User: The target is a PPOX class F420-dependent oxidoreductase from Actinomycetes.

Target sequence: MNLDADLRRILDGTPIAHLATVLSDGAPHSVPVWIGTEGEHVVILTGPGSQKARNIRRDPRVAISLTPPDNPFMPVIIRGTVVEWVDGDAGWAIVDRIATKYIGGPYSRTDLRVVALIEPDQQSVG

Starting minibinder: MSGRDRYMVIRAIAQAVADGEFDDAAFAYVQAGFGPAAEEPAIRRFAQRLIEYLARNPELREKLVEEYRRTRSIDAVARLLEEEAGEEIEEMLR

Reply: All structures and outcomes here come from prediction, not measurement, and real binding may differ.

User: What happens when the binder takes Phe27 to Leu and Asp75 to Glu?

Reply: The variant is favored by the calculation and becomes the running best. In helix 2, Phe27 lies against the target's Trp34, Ile103 and Tyr107, while the smaller Leu reaches only Trp34. Binder Ala32 also gains contact with the target's Pro32, so a less bulky side chain may let the helix settle closer. Position 75, in helix 5, has no stable contact either way, but its share cannot be separated.

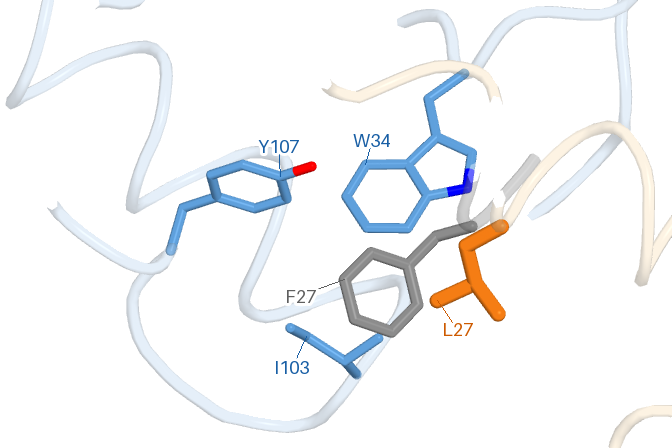
Phe27 to Leu beside the target's Trp34, Ile103 and Tyr107, with the old side chain gray, the new one orange and target residues blue. Only one of the repeated predictions is pictured each time, with dashes for its possible hydrogen bonds; some don't hold up in repeat predictions, and the text doesn't count them.

User: What about Asp23 to Glu with Ala42 to Glu?

Reply: This is a poorer predicted binder than the running best. Loop residue Asp23 rests on the target's Gly47, near the like charge of Asp111. Glu gives up both and hydrogen bonds through its backbone to the target's Arg113, while binder Glu52 loses its hydrogen bond to the target's Thr110. Position 42, in helix 3, stays off the target. Either substitution could be responsible, and neither is kept.

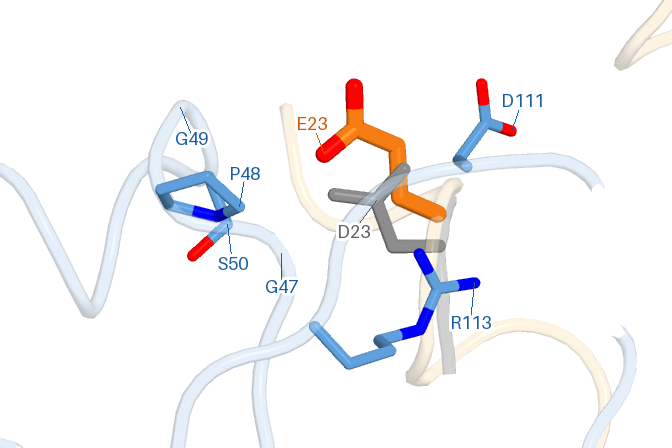
Asp23 to Glu near the target's Gly47, Asp111 and Arg113.

User: And Ala25 to Pro, Phe34 to Met and Glu39 to Ser?

Reply: Together they are predicted to stabilize the complex, and all three join the running best. The contacts do not explain it. Ala25 only grazes the target's Pro32 and Lys52, Pro grazes just Lys52, and binder positions 34 and 39 make no lasting contact. Proline restricts the backbone and might steady the loop before helix 2, though that is an inference.

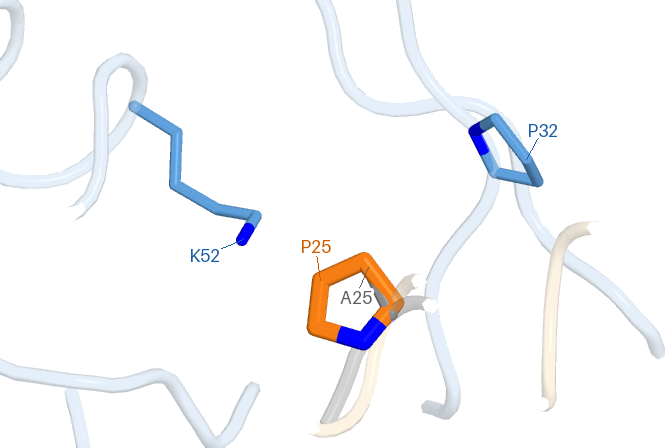
Ala25 to Pro near the target's Pro32 and Lys52.

User: How do Phe22 to Gly, Gln31 to His and Gln48 to Arg fare?

Reply: The calculation strongly disfavors them. Gln31, in helix 2, touches the target's Ile16 and hydrogen bonds to Trp34. His lies against both, plus Tyr102, but lacks the hydrogen bond. In helix 3, Arg48 rests on the target's Ile103, which Gln only brushes. Phe22 has no stable target contact, yet Gly there could loosen the loop: binder Glu21 stops nestling against the target's Lys52, although Asp23 and Asp24 gain contacts with its Gly49 and Gly47. The running best stands.

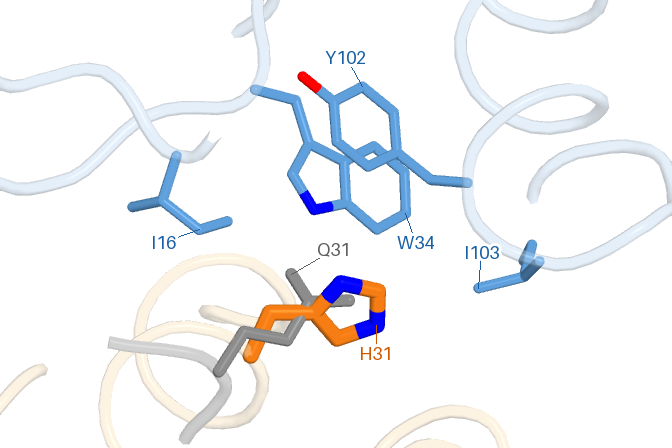
Gln31 to His among the target's Ile16, Trp34, Tyr102 and Ile103.

User: What do Leu27 to Glu and Glu52 to Ala do?

Reply: They are computed to be highly unfavorable, and the binder can no longer be placed reliably. In the running best, Leu27 leans on the target's Trp34, and Glu52, in helix 3, hydrogen bonds to the target's Ser108 and Thr110. The pair may fail by putting a charge against a nonpolar surface, by removing those hydrogen bonds, or both.

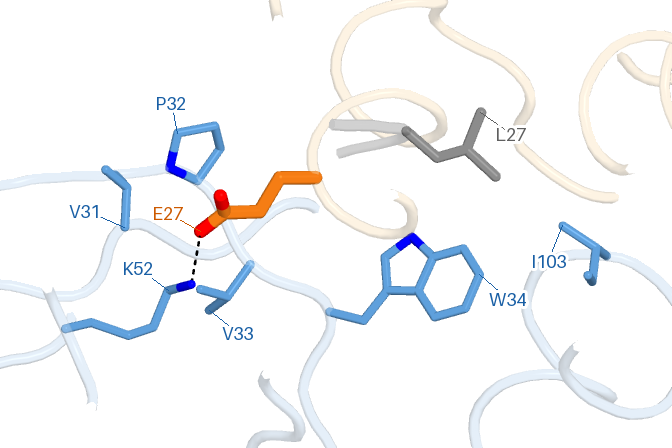
Leu27 to Glu near the target's Pro32, Trp34 and Ile103.

User: Suppose Glu21 goes to Pro and Pro25 to Lys.

Reply: That gives a much poorer predicted binder, with no dependable pose. Loop residue Glu21 hydrogen bonds to the target's His29 and the Lys52 backbone, forms a salt bridge with Lys52, and fits against Val31, Gln51 and Lys52. Proline cannot supply that polar network. Lys25 would also put a positive charge near the target's Lys52, which Pro25 only skims.

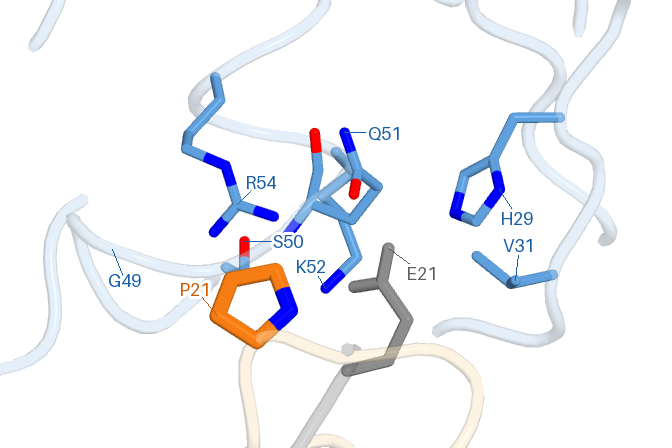
Glu21 to Pro, laid onto the earlier design's pose, near the target's His29, Val31, Gln51 and Lys52.

User: What comes of Ala32 to Phe and Ala55 to Asn?

Reply: The calculation is about neutral, so the running best is unchanged. Phe32, in helix 2, keeps Ala's contact with the target's Pro32 and adds His18. Asn55, in helix 3, stays against the target's Thr110 and adds a hydrogen bond to it. Binder Asp23, however, sits near the negative Asp111 of the target again. The added contacts bring no net predicted gain.

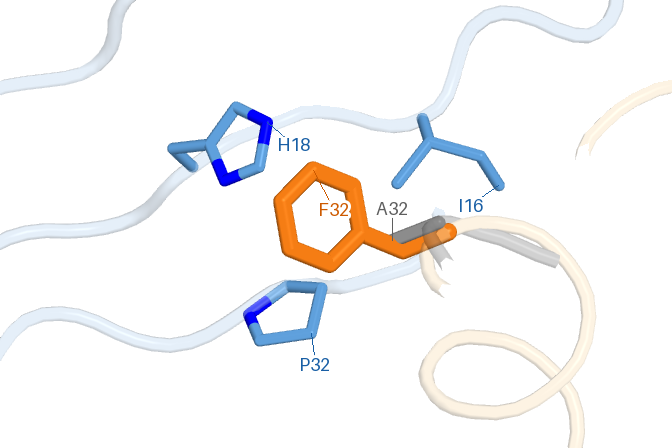
Ala32 to Phe beside the target's Ile16, His18 and Pro32.

User: And Gln31 to His with Glu52 to Arg?

Reply: This pair is predicted to destabilize the complex and is dropped. His31 still touches the target's Ile16 but loses Gln's hydrogen bond to Trp34. Arg52 remains against the target's Thr110 without Glu's hydrogen bonds to Ser108 and Thr110. Both keep some packing while giving up polar pairing, so either may contribute.

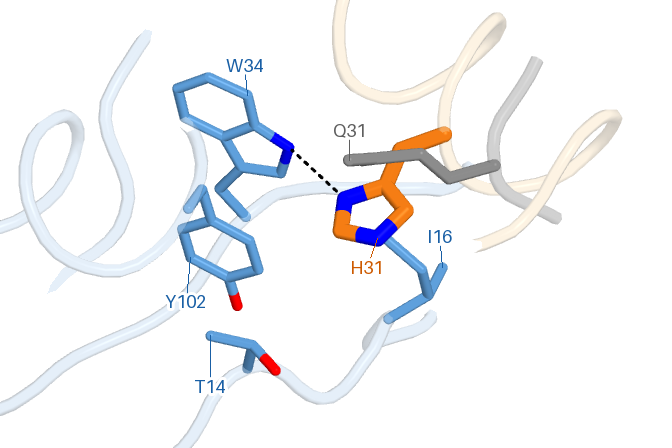
Gln31 to His near the target's Ile16, Trp34 and Tyr102.

User: What about Asp23 to Glu with Ala28 to Val?

Reply: The result is a better predicted binder and the new running best. Ala28, in helix 2, touches the target's Pro32 and Val33, and Val extends this to Ile16 and Trp34, as a small branched side chain filling a nonpolar patch might. Asp23 rests on the target's Gly47 and Ser50. Glu stays on Gly47 and makes backbone hydrogen bonds to Gly47's backbone and to Arg113. Binder Leu27 loses the target's Trp34, and Glu52 its bond to Ser108. Since Glu23 also appears in a disfavored variant, Val28 or the combination is the likelier cause.

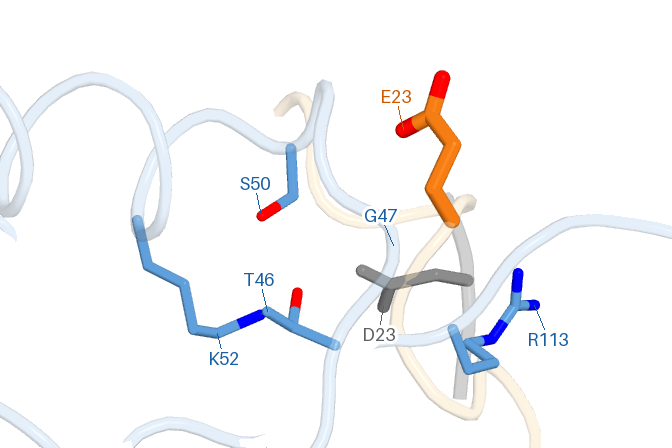
Asp23 to Glu near the target's Gly47, Ser50 and Arg113.

User: How does the design respond to Glu21 to Gln and Gln31 to His?

Reply: The variant is heavily disfavored by the calculation, which finds no reliable pose. Gln21 has nearly Glu's shape but no charge for the salt bridge with the target's Lys52. His31 displaces a Gln that lies against the target's Ile16 and Trp34 and hydrogen bonds to the latter. Earlier His31 variants keep a pose, which hints that Glu21's charge matters, though their backgrounds differ.

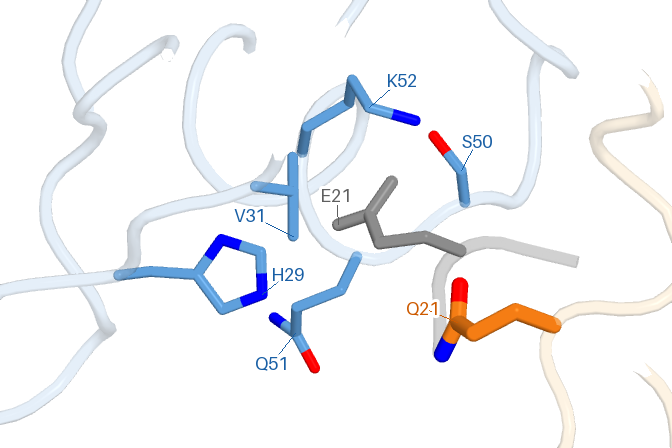
Glu21 to Gln near the target's His29, Gln51 and Lys52.

User: What is the effect of Asp5 to Leu and Ile74 to Val?

Reply: They are computed to be unfavorable and are not kept. These positions, in helices 1 and 5, have no stable target contact before or after. Elsewhere, binder Pro25 loses the target's Trp34 as Leu27 regains it, and Asp24 and Glu52 pick up the target's Thr46 and Ser108, respectively. These shifts offer no clear explanation.

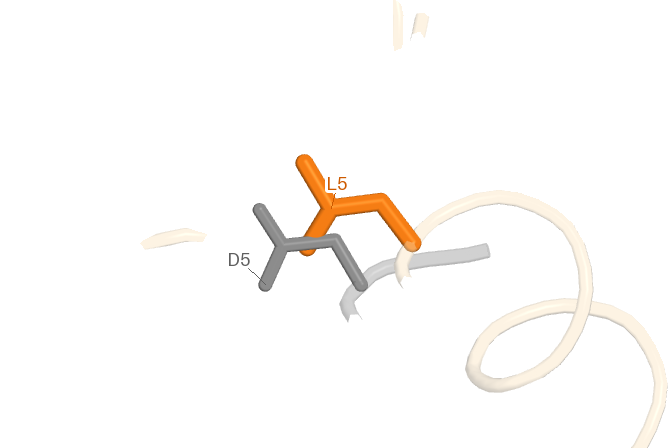
Asp5 to Leu, with no target residue close enough to be drawn.

User: And Glu23 to Ser with Arg44 to Lys?

Reply: They are predicted to destabilize the complex markedly. Ser23 keeps the backbone bond to the target's Arg113 but loses Glu's packing and backbone bond at Gly47. Arg44, in helix 3, hydrogen bonds to the backbone of the target's Ile103, whereas Lys hardly reaches that residue, suggesting that positive charge alone is not enough. New contacts from binder Asp24 and Leu27 to the target's Thr46 and Trp34 do not compensate, and the running best stays.

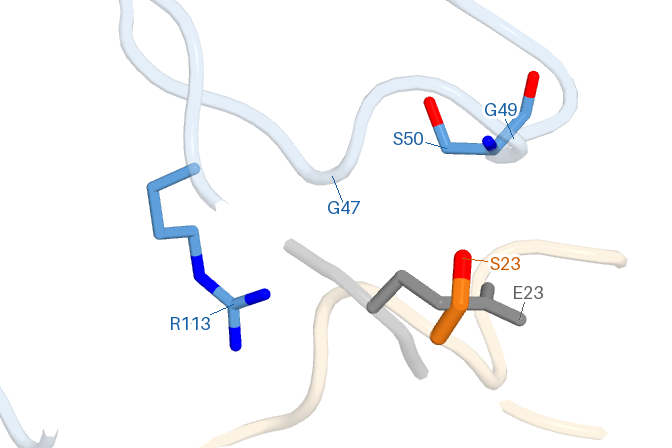
Glu23 to Ser near the target's Gly47, Ser50 and Arg113.

User: What happens with Gln31 to Leu and Gln48 to Arg?

Reply: The predicted binder is far poorer, and its placement becomes uncertain. Leu could offer nonpolar surface to the target's Ile16 and Trp34, but its side chain cannot make Gln31's hydrogen bond to Trp34. Gln48 only brushes the target's Ile103. Arg48 is present in an earlier strongly disfavored variant too, so it may share the blame.

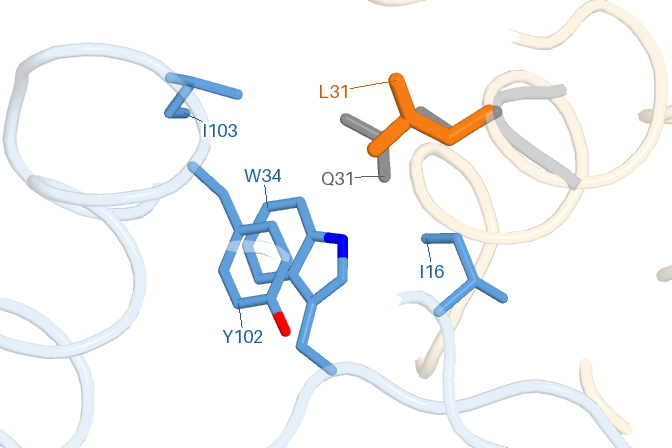
Gln31 to Leu among the target's Ile16, Trp34, Tyr102 and Ile103.

User: How about Asp24 to Met and Val28 to Trp?

Reply: The calculation disfavors this sharply and settles on no trustworthy pose. Met removes the salt bridge between loop residue Asp24 and the target's Lys52. Trp may be too large for the space Val28 fills among the target's Ile16, Pro32, Val33 and Trp34. Either could be enough.

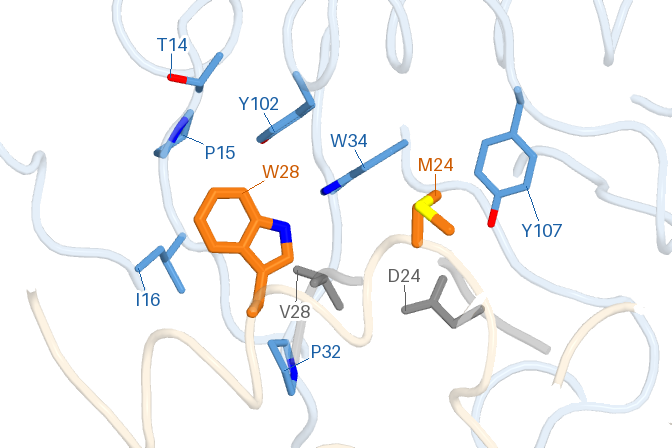
Val28 to Trp and Asp24 to Met, with the target's Ile16, Pro32, Trp34 and Tyr107 among the residues drawn.

User: And Glu23 to Asp with Val28 to Met?

Reply: This is computed to be very unfavorable, again without a reliable pose. Asp replaces the Glu that holds the target's Gly47 and Arg113, but earlier running bests carry Asp23 and keep their pose. Suspicion therefore falls more on Met28, whose longer chain may not fit the patch around the target's Pro32 and Trp34 as compact Val does.

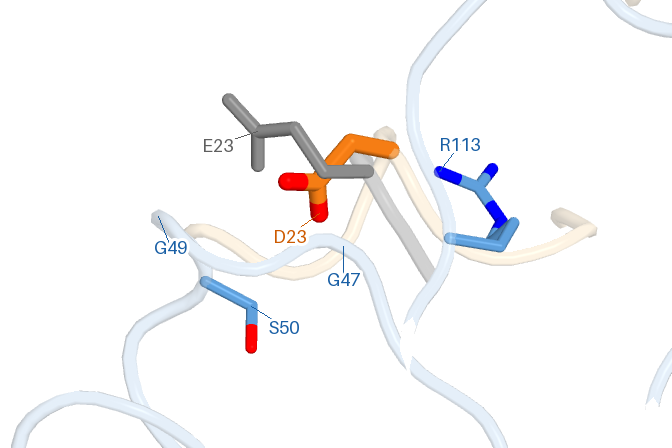
Glu23 to Asp near the target's Gly47, Ser50 and Arg113.

User: What do Asp19 to Leu and Pro25 to Ile give?

Reply: They give a much poorer predicted binder in a shifted pose. In the running best, Pro25 sits against the target's Trp34, Leu45 and Tyr107, whereas Ile touches Pro32 instead. Asp19, in helix 1, grazes the target's His29, Val31 and Gln51, and Leu makes no lasting contact. Binder Gly20 and Glu21 lose their hydrogen bonds to the backbone of the target's Gln51 and Lys52. Asp24 gains bonds to the target's Thr46 and Gly47, but Glu23 nears its like-charged Asp111. Proline's ring may help keep this loop seated.

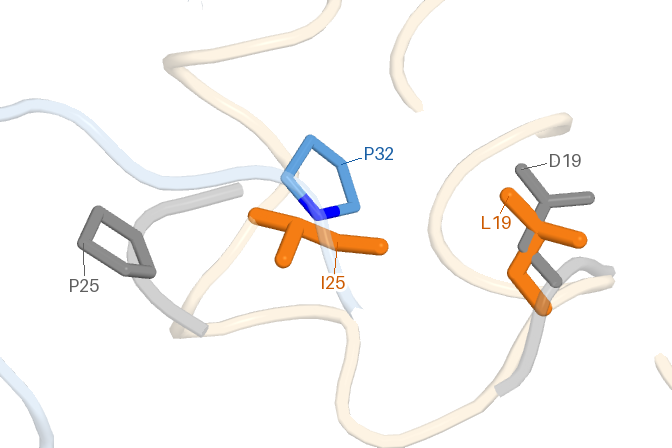
Pro25 to Ile and Asp19 to Leu, with the old binder laid onto the new pose and the target's Pro32 drawn.

User: What about Gly3 to Ala, Arg4 to Glu and Glu40 to Asp?

Reply: Predicted binding is essentially unchanged, and the running best remains. Positions 3 and 4, in helix 1, and 40, in a loop, have no stable target contact before or after, which fits that result.

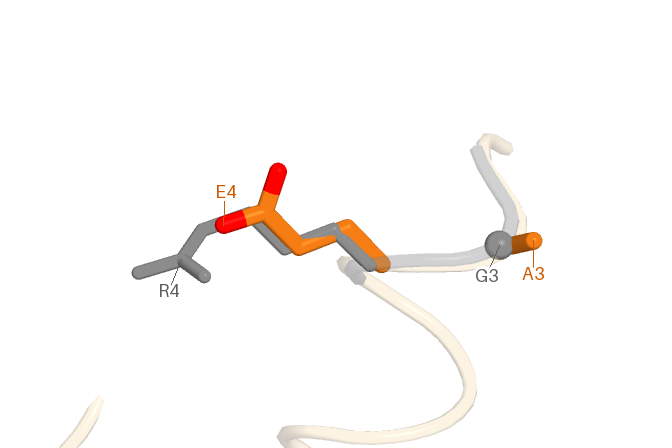
Gly3 to Ala and Arg4 to Glu, with no target residue close enough to be drawn.

User: Which design is best overall, and what does this target want?

Reply: The best carries Asp23 to Glu, Ala25 to Pro, Phe27 to Leu, Ala28 to Val, Phe34 to Met, Glu39 to Ser and Asp75 to Glu. It is a far better predicted binder than the start, with a confidently modelled interface.

Final sequence: MSGRDRYMVIRAIAQAVADGEFEDPALVYVQAGMGPAASEPAIRRFAQRLIEYLARNPELREKLVEEYRRTRSIEAVARLLEEEAGEEIEEMLR

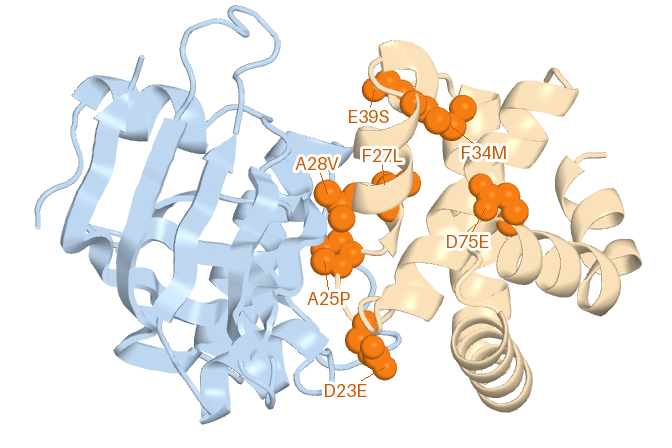
The final complex, with the target pale blue, the binder pale orange and side chains that differ from the start as orange spheres.

Every variant combines substitutions, so preferences at single positions are inferences. The predictions favor an acidic binder loop, with Glu21 engaging the target's His29 and Lys52 and Asp24 also pairing with Lys52. Gly20 and Glu23 add backbone hydrogen bonds to the target's Gln51, Gly47 and Arg113.

Next to that loop, they favor compact nonpolar side chains: Pro25 against the target's Trp34, Leu45 and Tyr107, and Val28 against its Ile16, Pro32, Val33 and Trp34. Binder Tyr29 and Ala32 also cover the target's Pro32. Two further hydrogen bonds look worth keeping, from Gln31 to the target's Trp34 and from Arg44 to its Ile103 backbone.

The predictions argue against removing the charge at binder position 21 or 24, replacing Pro25, Gln31 or Arg44, going larger than Val at 28, or putting an acid at 27.